# Stepwise changes to a minibinder against a GAF domain-containing protein

The surface that the binder covered on its target, a GAF domain-containing protein, was made mostly of loops and helical segments. Methionine, proline, leucine and alanine side chains gave it a hydrophobic character, while arginines and exposed backbone groups offered polar partners. The binder, an 81-residue miniprotein, met this surface with its β-strands.

Target sequence: MHDELPSGIQEMIDGLRLNTSSDFCGLACLNGTMLRWKYTSGASNERVKRMEMRPGQDLVGTALRTGRTARSDAQSTGEHTPGRCPLMLAERLVSAIAVPVFQEGSVPGAVLLVGSRLPCTFSPDMVRQTEQVALHLQPKVFG

Starting design: MLKEEIKELAKKLAKKPTPVEVYALFDVDGKEYFLYAFPDNGKFKVYVWADDDDGDGNLENSNISDDAAEAVLKILRKALQ

A model of the two together, with the target as the first chain:
């Protein structure tokens, strides 16, 4: 039995990327109507953390709007698949899932994104792991 | 100069009846750039970051080459159509 606990948000983000064998993991927080990517793992550079991004009709915007996990991967095709968000383009991600992180009152206040630079399918287990991390992030981000 | 042309194009984009958000990744002179431009409070903001840039991306403070500025103009002009 391993009893090591995550000590911070960055460690949780790093762990999720490694445990899902993904190329990128990031946590973006809302400030008004704009998102900032405050924590990243596997980023090609640090520029995206210095800019504001607007959630649109894209993957991240869909997760925030619906309050549900949104995905753009090899199994999600057709007209109803959310488009790539600005972060995905900046980091050259072609497959991703975005999971809302709720603040008090069941309102999304952040988004956790896991992505790959190669086409892939995120398994139900990987989606569940990402959703569990999003739940654990709530008190650390908002608490 | 080319930055002034970008500013004039941004003014036209700000006046579009349907909001336009533009983001693009492009390579110029061995550097990768990320363009992010969007409507905000009646204006159209334009940010450009090179992959080695540690600044805020503000066009006025950026030291982008003429070739990079031409690429930005081309992308934004297409968005105006």
């Amino acid at each position: 039995m391993h009893d090591e606990l995550p000590s911070g948000i960055q460690e949780m983000i790093d762990g999720l990327r490694l445990n899902t064998s993904s190329d990128f993991c990031g946590l973006a927080c809302l400030n008004g109507t704009m998102l900032r990517w405050k924590y990243t793992s596997g980023a090609s550079n640090e520029r995206v953390k210095r800019m504001e991004m607007r959630p649109g009709q894209d993957l991240v915007g869909t997760a925030l709007r619906t309050g549900r996990t949104a995905r753009s991967d090899a199994q999600s095709t057709g007209e109803h698949t959310p488009g790539r968000c600005p972060l995905m383009l900046a980091e050259r991600l072609v497959s991703a899932i975005a999971v809302p992180v709720f603040q008090e009152g069941s309102v999304p206040g952040a988004v956790l994104l896991v992505g790959s630079r190669l086409p892939c399918t995120f398994s139900p287990d990987m989606v569940r792991q990402t959703e569990q991390v999003a739940l654990h992030l709530q008190p650390k981000v908002f608490g | 100069m080319l930055k002034e042309e970008i500013k004039e194009l941004a003014k036209k984009l700000a006046k579009k009846p349907t909001p336009v958000e533009v983001y693009a990744l492009f390579d110029v002179d061995g550097k990768e750039y990320f363009l992010y431009a969007f409507p905000d409070n009646g204006k159209f903001k334009v940010y450009v970051w090179a992959d080695d840039d540690d600044g805020d991306g503000n066009l006025e403070n950026s030291n982008i080459s003429d070739d990079a500025a031409e690429a930005v103009l081309k992308i934004l002009r297409k968005a105006l159509q």

All structures and binding outcomes here were predicted by computer, and none was measured.

## Step 1: E21Q

Binder Glu21, in the first strand, only grazed target Arg54. With glutamine there, predicted affinity rose, and the variant became the running best. Gln21 lay against Arg54 and hydrogen-bonded to its backbone. An amide can donate a hydrogen bond where a carboxylate cannot, which probably explained why a neutral residue did better beside an arginine.

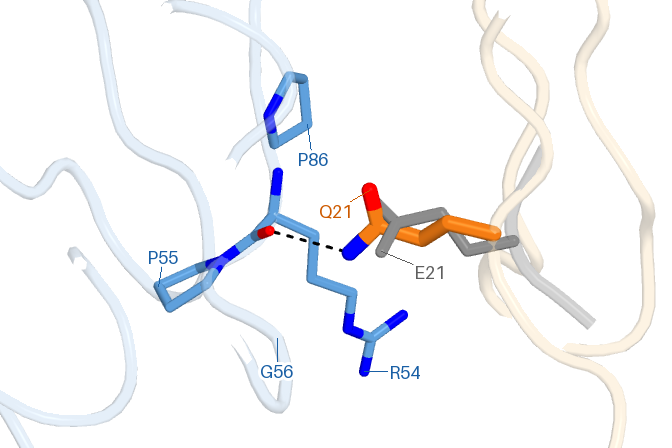
E21Q near target Arg54, Pro55, Gly56 and Pro86, with the old side chain in gray, the new one in orange and target residues in blue. Here and below, any dashes link polar atoms that lie close in one sampled model; the text follows the consensus of the predictions, so the two can differ.

## Step 2: Q21Y

Tyrosine replaced binder Gln21, which rested on target Arg54 and bonded to its backbone. Computed binding went down sharply, and glutamine stayed. No reliable complex was predicted. The bulky, rigid ring may have been unable to fit against the target loop or reproduce the amide's hydrogen bond.

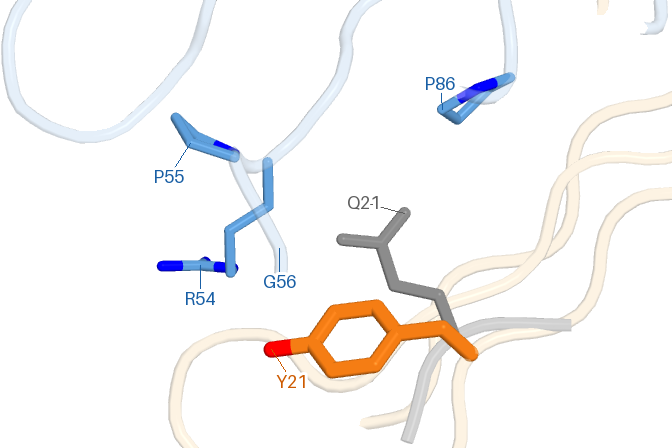
Q21Y beside target Arg54, Pro55, Gly56 and Pro86.

## Step 3: Q21S/L25I/Y36F

This step altered Gln21, the partner of target Arg54, and Leu25, which lay against target Leu89 and Arg92. It also altered Tyr36, which touched target Met53 and Pro86 and hydrogen-bonded to the Arg54 backbone.

The variant was a far poorer predicted binder and was dropped. It could not be placed on the target with confidence. Serine is shorter than glutamine and phenylalanine lacks a hydroxyl, so bonding to the Arg54 backbone may have suffered, but this step could not separate that from the change at position 25.

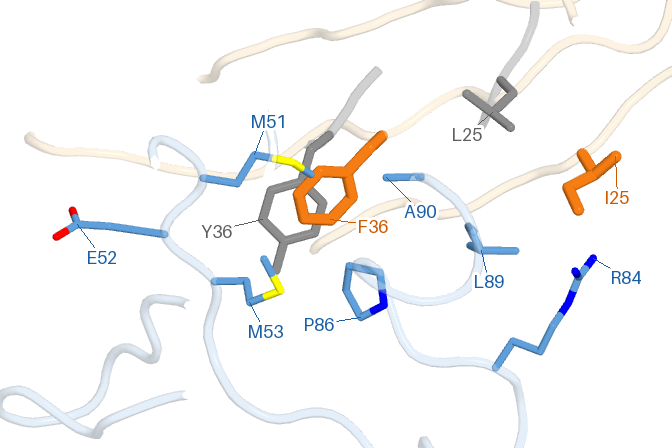
Y36F and L25I among target Met51, Met53, Pro86, Leu89 and their neighbours.

## Step 4: W49E/D53G

Binder Trp49, in the third strand, leaned on target Met51, and the backbone of binder Asp53 hydrogen-bonded to target Arg50. Predicted affinity fell steeply when both were replaced, so the running best stood. The binding mode was left uncertain. Putting a charge where a ring had covered methionine was one plausible cost, and loosening a loop with glycine was another.

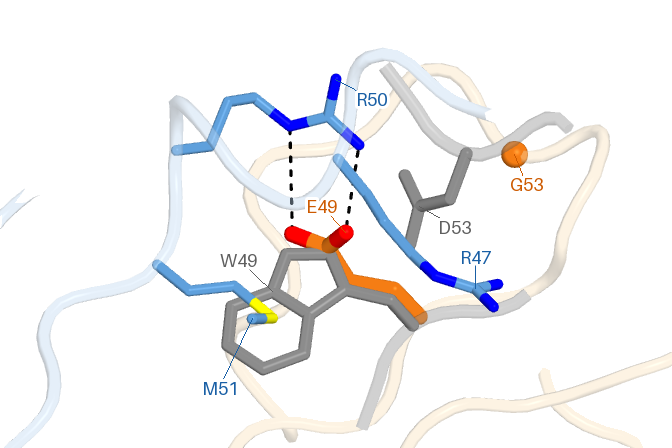
W49E/D53G with target Arg47, Arg50 and Met51.

## Step 5: Q21V/A50Y/G55N

In the running best, Gln21 held target Arg54, Ala50 brushed target Arg47, and the Gly55 backbone bonded to target Arg50. Together these changes were expected to reduce affinity greatly, and none was kept. No dependable pose emerged to assign the blame. Valine has no side-chain hydrogen bond donor, tyrosine needs much more room than alanine, and asparagine restricts a loop more than glycine, so any of them could have contributed.

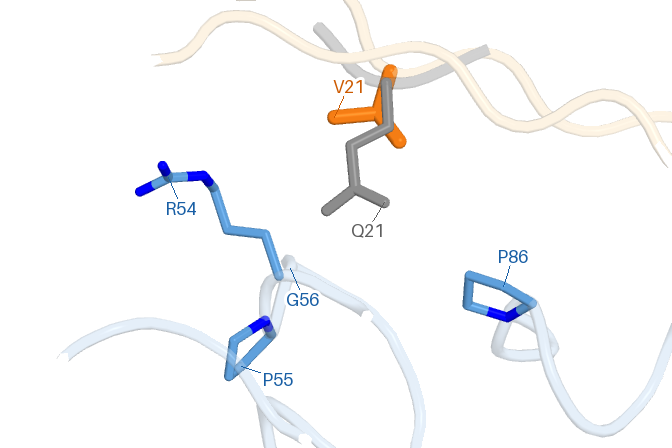
Q21V next to target Arg54, Pro55, Gly56 and Pro86.

## Step 6: Y36I

Isoleucine took the place of binder Tyr36, the second-strand residue that sat against target Met53 and Pro86 and bonded to the Arg54 backbone. This alone made a much poorer predicted binder, and tyrosine was retained. The variant had no trustworthy placement on the target. A short, branched side chain probably could not cover what the ring had covered, and it had no hydroxyl to offer.

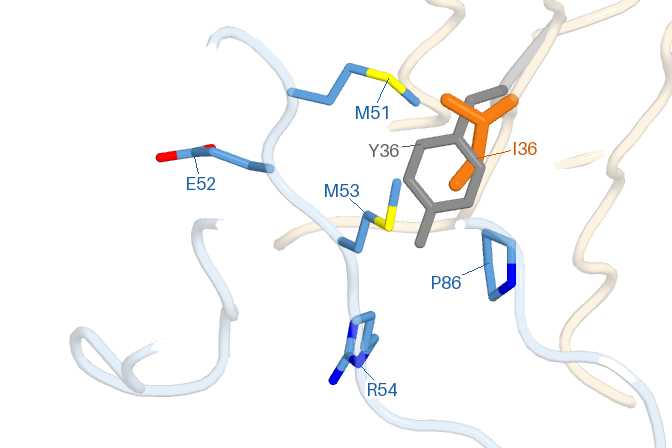
Y36I laid onto the earlier design's pose, with target Met51, Glu52, Met53, Arg54 and Pro86.

## Step 7: F34I/A50E/D51P

Binder Phe34 nestled among target Met51, Pro86, Leu89 and Ala90. Binder Ala50 and Asp51 made only glancing contact with target Arg47, and Asp51 also skimmed target Asn45. Computed binding dropped a long way, and the variant was set aside. Its interface could not be modelled reliably. Removing the ring from the hydrophobic patch seemed a likely cause, although the new charge or the proline could also have disturbed the third strand and the loop after it.

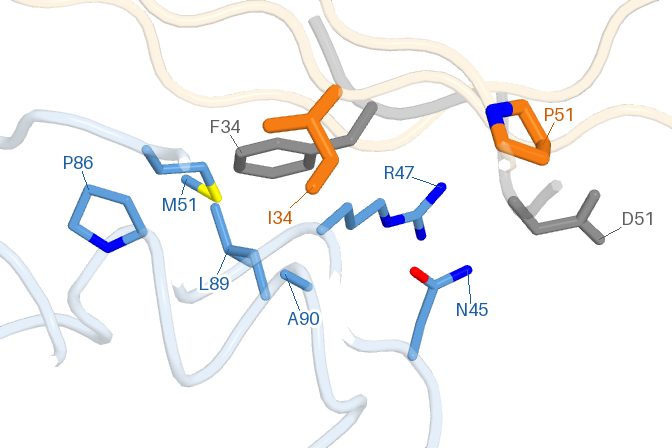
F34I and D51P with target Asn45, Arg47, Met51, Pro86, Leu89 and Ala90.

## Step 8: L25I

Binder Leu25, in contact with target Leu89 and Arg92, was exchanged for its isomer. Predicted affinity fell heavily, and leucine stayed. No convincing complex remained to inspect. Because the two side chains match in size and are both hydrophobic, the position appeared to be sensitive to shape, in particular to branching next to the backbone. This change could also have accounted for the loss in step 3, leaving the effects of Q21S and Y36F unresolved.

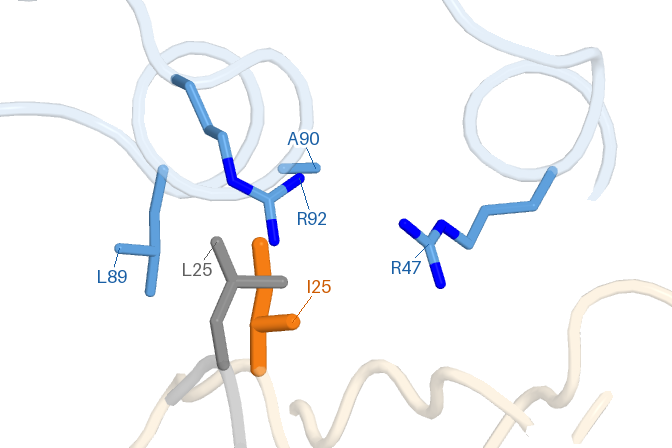
L25I facing target Arg47, Leu89, Ala90 and Arg92.

## Step 9: F38Y/W49F

Both changes swapped one aromatic residue for another, at binder Phe38, which touched target Met34, and binder Trp49, which touched target Met51. The result was a better predicted binder, and both were carried forward.

Tyr38 still lay on target Met34. Phe49 kept target Met51 and added target Arg47, through both packing and a hydrogen bond from its own backbone. Nearby, binder Phe34 came against Arg47 and binder Tyr36 against Met51. The smaller ring at position 49 may have let the sheet settle closer, though neither change was tested alone.

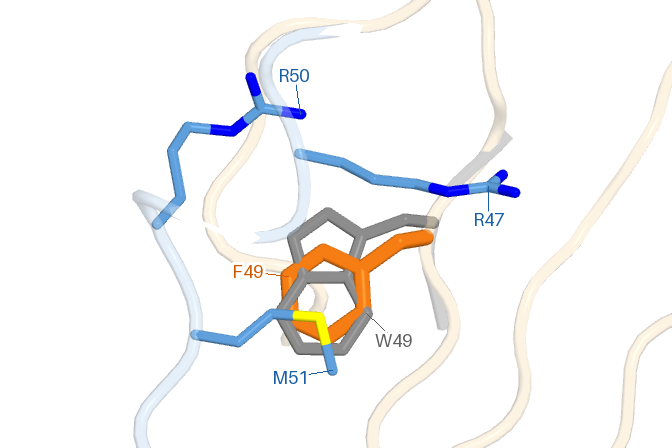
W49F alongside target Arg47, Arg50 and Met51.

## Step 10: L25V/D27E

Along the binder's first strand, Leu25 pressed on target Leu89 and Arg92, while Asp27 scarcely reached Arg92. The pair of changes was expected to reduce affinity severely and was discarded. The prediction gave no clear bound arrangement. Valine, like isoleucine, branches at the β-carbon, so the result fitted a preference for leucine's shape, although Glu27 could have played a part.

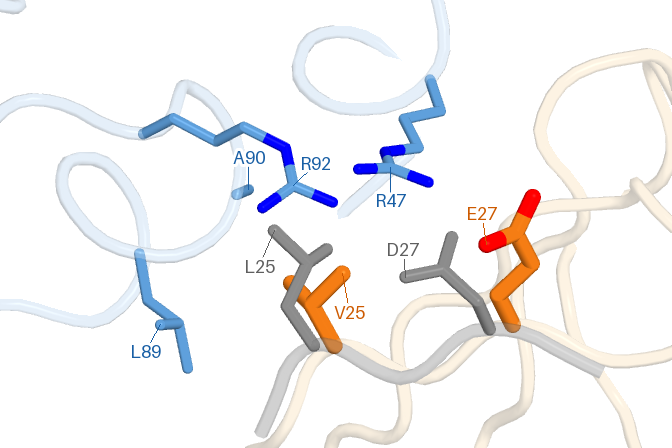
L25V/D27E near target Arg47, Leu89, Ala90 and Arg92.

## Step 11: T18K/A37V/V72I

Binder Thr18 lay in a loop, Ala37 in the second strand and Val72 in the second helix, none in lasting contact with the target. Computed binding went up, and this variant became the running best.

The new side chains also stayed off the interface. Elsewhere, binder Tyr47 gained packing with target Met51 and a hydrogen bond to the backbone of target Glu52, and binder Phe49 reached target Arg50. Larger hydrophobic residues might have adjusted the fold behind the sheet, but the contacts did not show which change mattered.

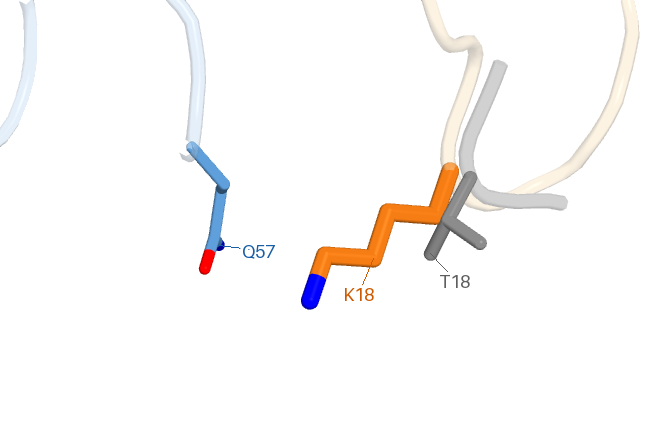
T18K with target Gln57.

## Step 12: E32P/D51N

Binder Glu32, in the second strand, formed salt bridges with target Arg47 and Arg92, and binder Asp51 lightly touched target Asn45 and Arg47. Predicted affinity fell far below that of the running best, so both acids stayed.

Pro32 made no lasting contact, while the Asn51 backbone bonded to target Arg47. Binder Phe34 lost its contact with Arg47, and Phe49 lost target Arg50. Removing negative charge beside these arginines was probably costly, and proline, which lacks a backbone NH, may also have distorted the strand.

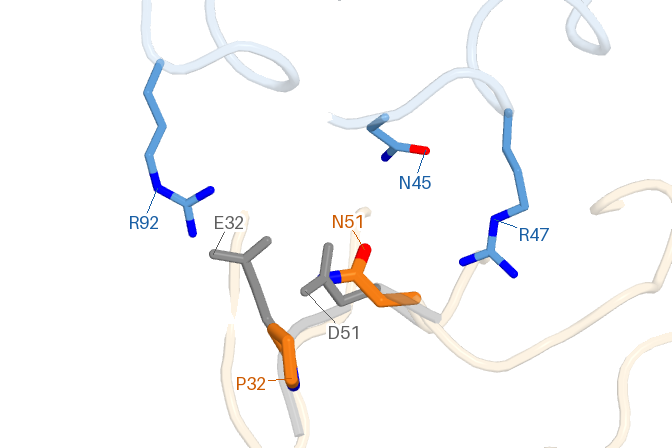
E32P/D51N with target Asn45, Arg47 and Arg92.

## Step 13: A71K

Lysine replaced Ala71, a residue in the binder's second helix with no regular target contact. Computed binding was essentially unchanged, and the change was not adopted. Lys71 likewise stayed clear of the target. A salt bridge appeared between binder Lys45 and target Glu52 without evident benefit, perhaps because exposed ion pairs compete with water.

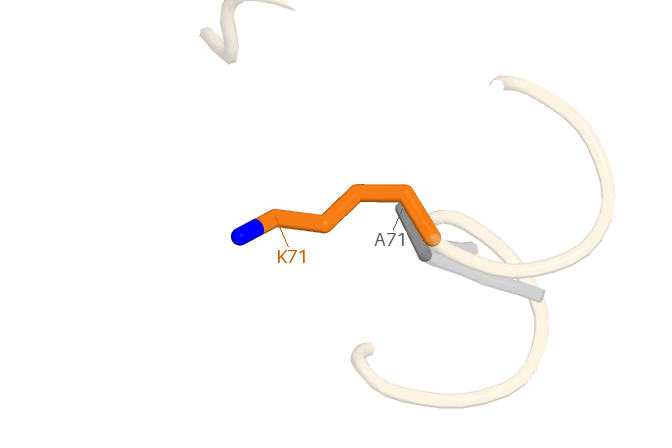
A71K, with no target residue close enough to be drawn.

## Step 14: D27K/F44Y

Neither Asp27 in the binder's first strand nor Phe44 in its third had a persistent target partner at this point. Changing them was expected to enhance affinity, and both changes joined the running best. Lys27 and Tyr44 did not engage the target either, and binder Glu32 lost its salt bridge to target Arg47 while keeping Arg92. The contacts did not explain the gain.

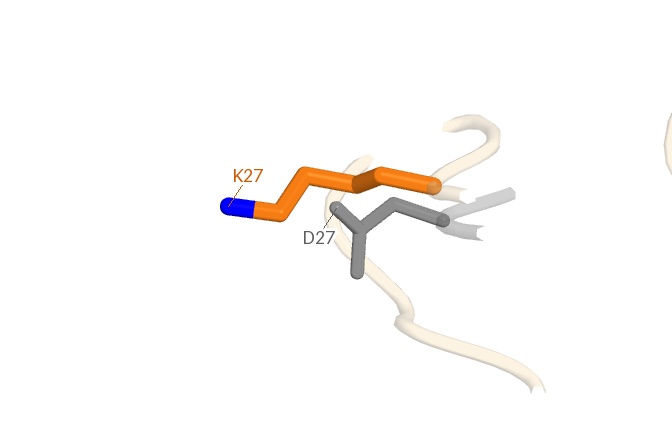
D27K, with no target residue within drawing distance.

## Step 15: E32D/F34M

Binder Glu32 was paired with target Arg92, and binder Phe34 was surrounded by target Arg47, Met51, Pro86, Leu89 and Ala90. The variant was a far poorer predicted binder and went no further. Its position on the target was unresolved. Aspartate kept the charge but may have lacked the reach, while methionine stayed hydrophobic but gave up a flat, rigid ring. Either could have been responsible.

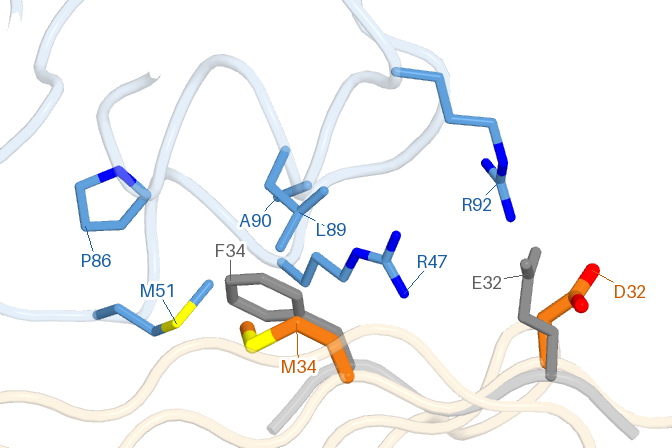
E32D/F34M laid onto the earlier design's pose, with target Arg47, Met51, Pro86, Leu89, Ala90 and Arg92.

## Step 16: D40L/F49E

Binder Asp40 made a salt bridge with target Arg54, and binder Phe49 lay across target Arg47, Arg50 and Met51. Computed binding went down by a wide margin, and neither change was kept.

Leu40 lost the salt bridge and only grazed target Met34 and Glu52. Glu49 formed a salt bridge with target Arg50 in place of the ring's packing, and binder Tyr47 lost its bond to the Glu52 backbone. The new ion pair apparently could not make up for these losses.

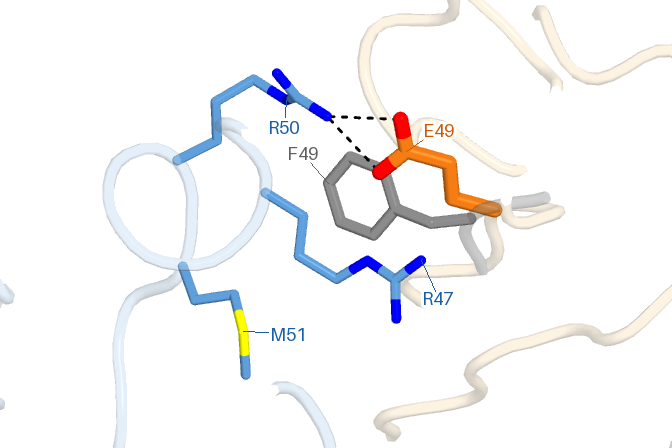
F49E beside target Arg47, Arg50 and Met51.

## Step 17: F34N/F49M/D53Y

Binder Phe34 occupied the patch around target Met51, Pro86 and Leu89, Phe49 covered target Arg47, Arg50 and Met51, and Asp53 just reached Arg50. Predicted affinity fell sharply when all three were replaced, leaving the running best in place. No credible complex was obtained. A small polar asparagine probably suited the hydrophobic patch poorly, in line with the other variants that lacked Phe34, though each of these carried additional changes.

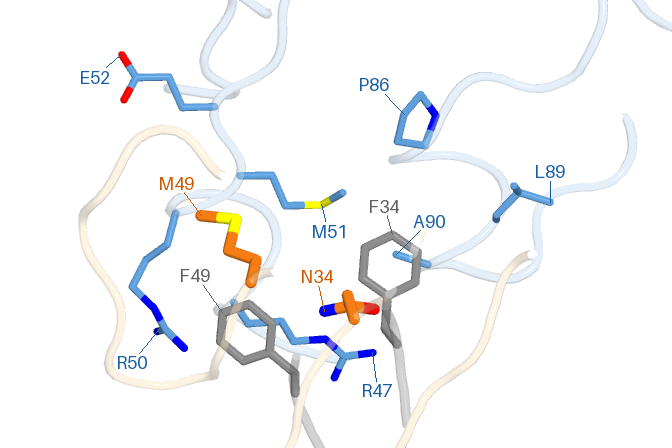
F34N and F49M among target Arg47, Arg50, Met51, Pro86, Leu89 and their neighbours.

## The design carrying T18K/E21Q/D27K/A37V/F38Y/F44Y/W49F/V72I

The overall best was the design from step 14, which also held the changes from steps 1, 9 and 11. It was a far better predicted binder than the starting design, and its interface was modelled with confidence.

Final sequence: MLKEEIKELAKKLAKKPKPVQVYALFKVDGKEYFLYVYPDNGKYKVYVFADDDDGDGNLENSNISDDAAEAILKILRKALQ

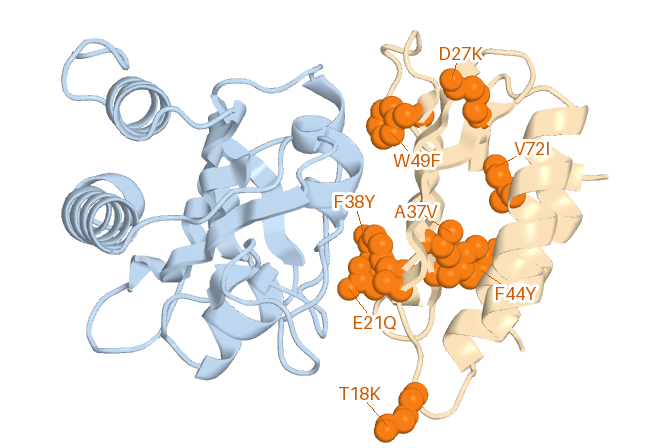
The whole final complex, with the target in pale blue, the binder in pale orange and side chains that differ from the start as orange spheres.

## What the predictions favored on this target

The predictions favored a sheet of aromatic side chains over the target's hydrophobic patch. Binder Phe34 sat among target Arg47, Met51, Pro86, Leu89 and Ala90, and binder Tyr36 covered Met51, Met53 and Pro86. Binder Tyr23, which was never varied, lay on target Cys85, Pro86 and Leu89. Phe49 over target Met51 and Tyr38 on target Met34 were favored as a pair, and position 25 called for leucine against target Leu89 and Arg92.

Polar groups completed the favored interface. Binder Gln21 and Tyr36 hydrogen-bonded to the target backbone at Arg54, Tyr23 at Arg84 and Tyr47 at Glu52, while the backbone of binder Pro39 also bonded to Arg54. The binder's acids met the target's arginines: Asp40 with Arg54, Glu32 with Arg92 and, in the final model, Asp51 with Arg47 and Arg92.

The clearest things to avoid were tyrosine at binder position 21 and isoleucine at 25 or 36, each of which greatly lowered predicted affinity by itself. Replacing Phe34, Glu32 or Asp40, or putting glutamate at 49, was also disfavored, though only tested alongside other changes. The predictions left room for gains away from the interface, but within it they favored a close match of shape, and hydrophobicity alone was not enough.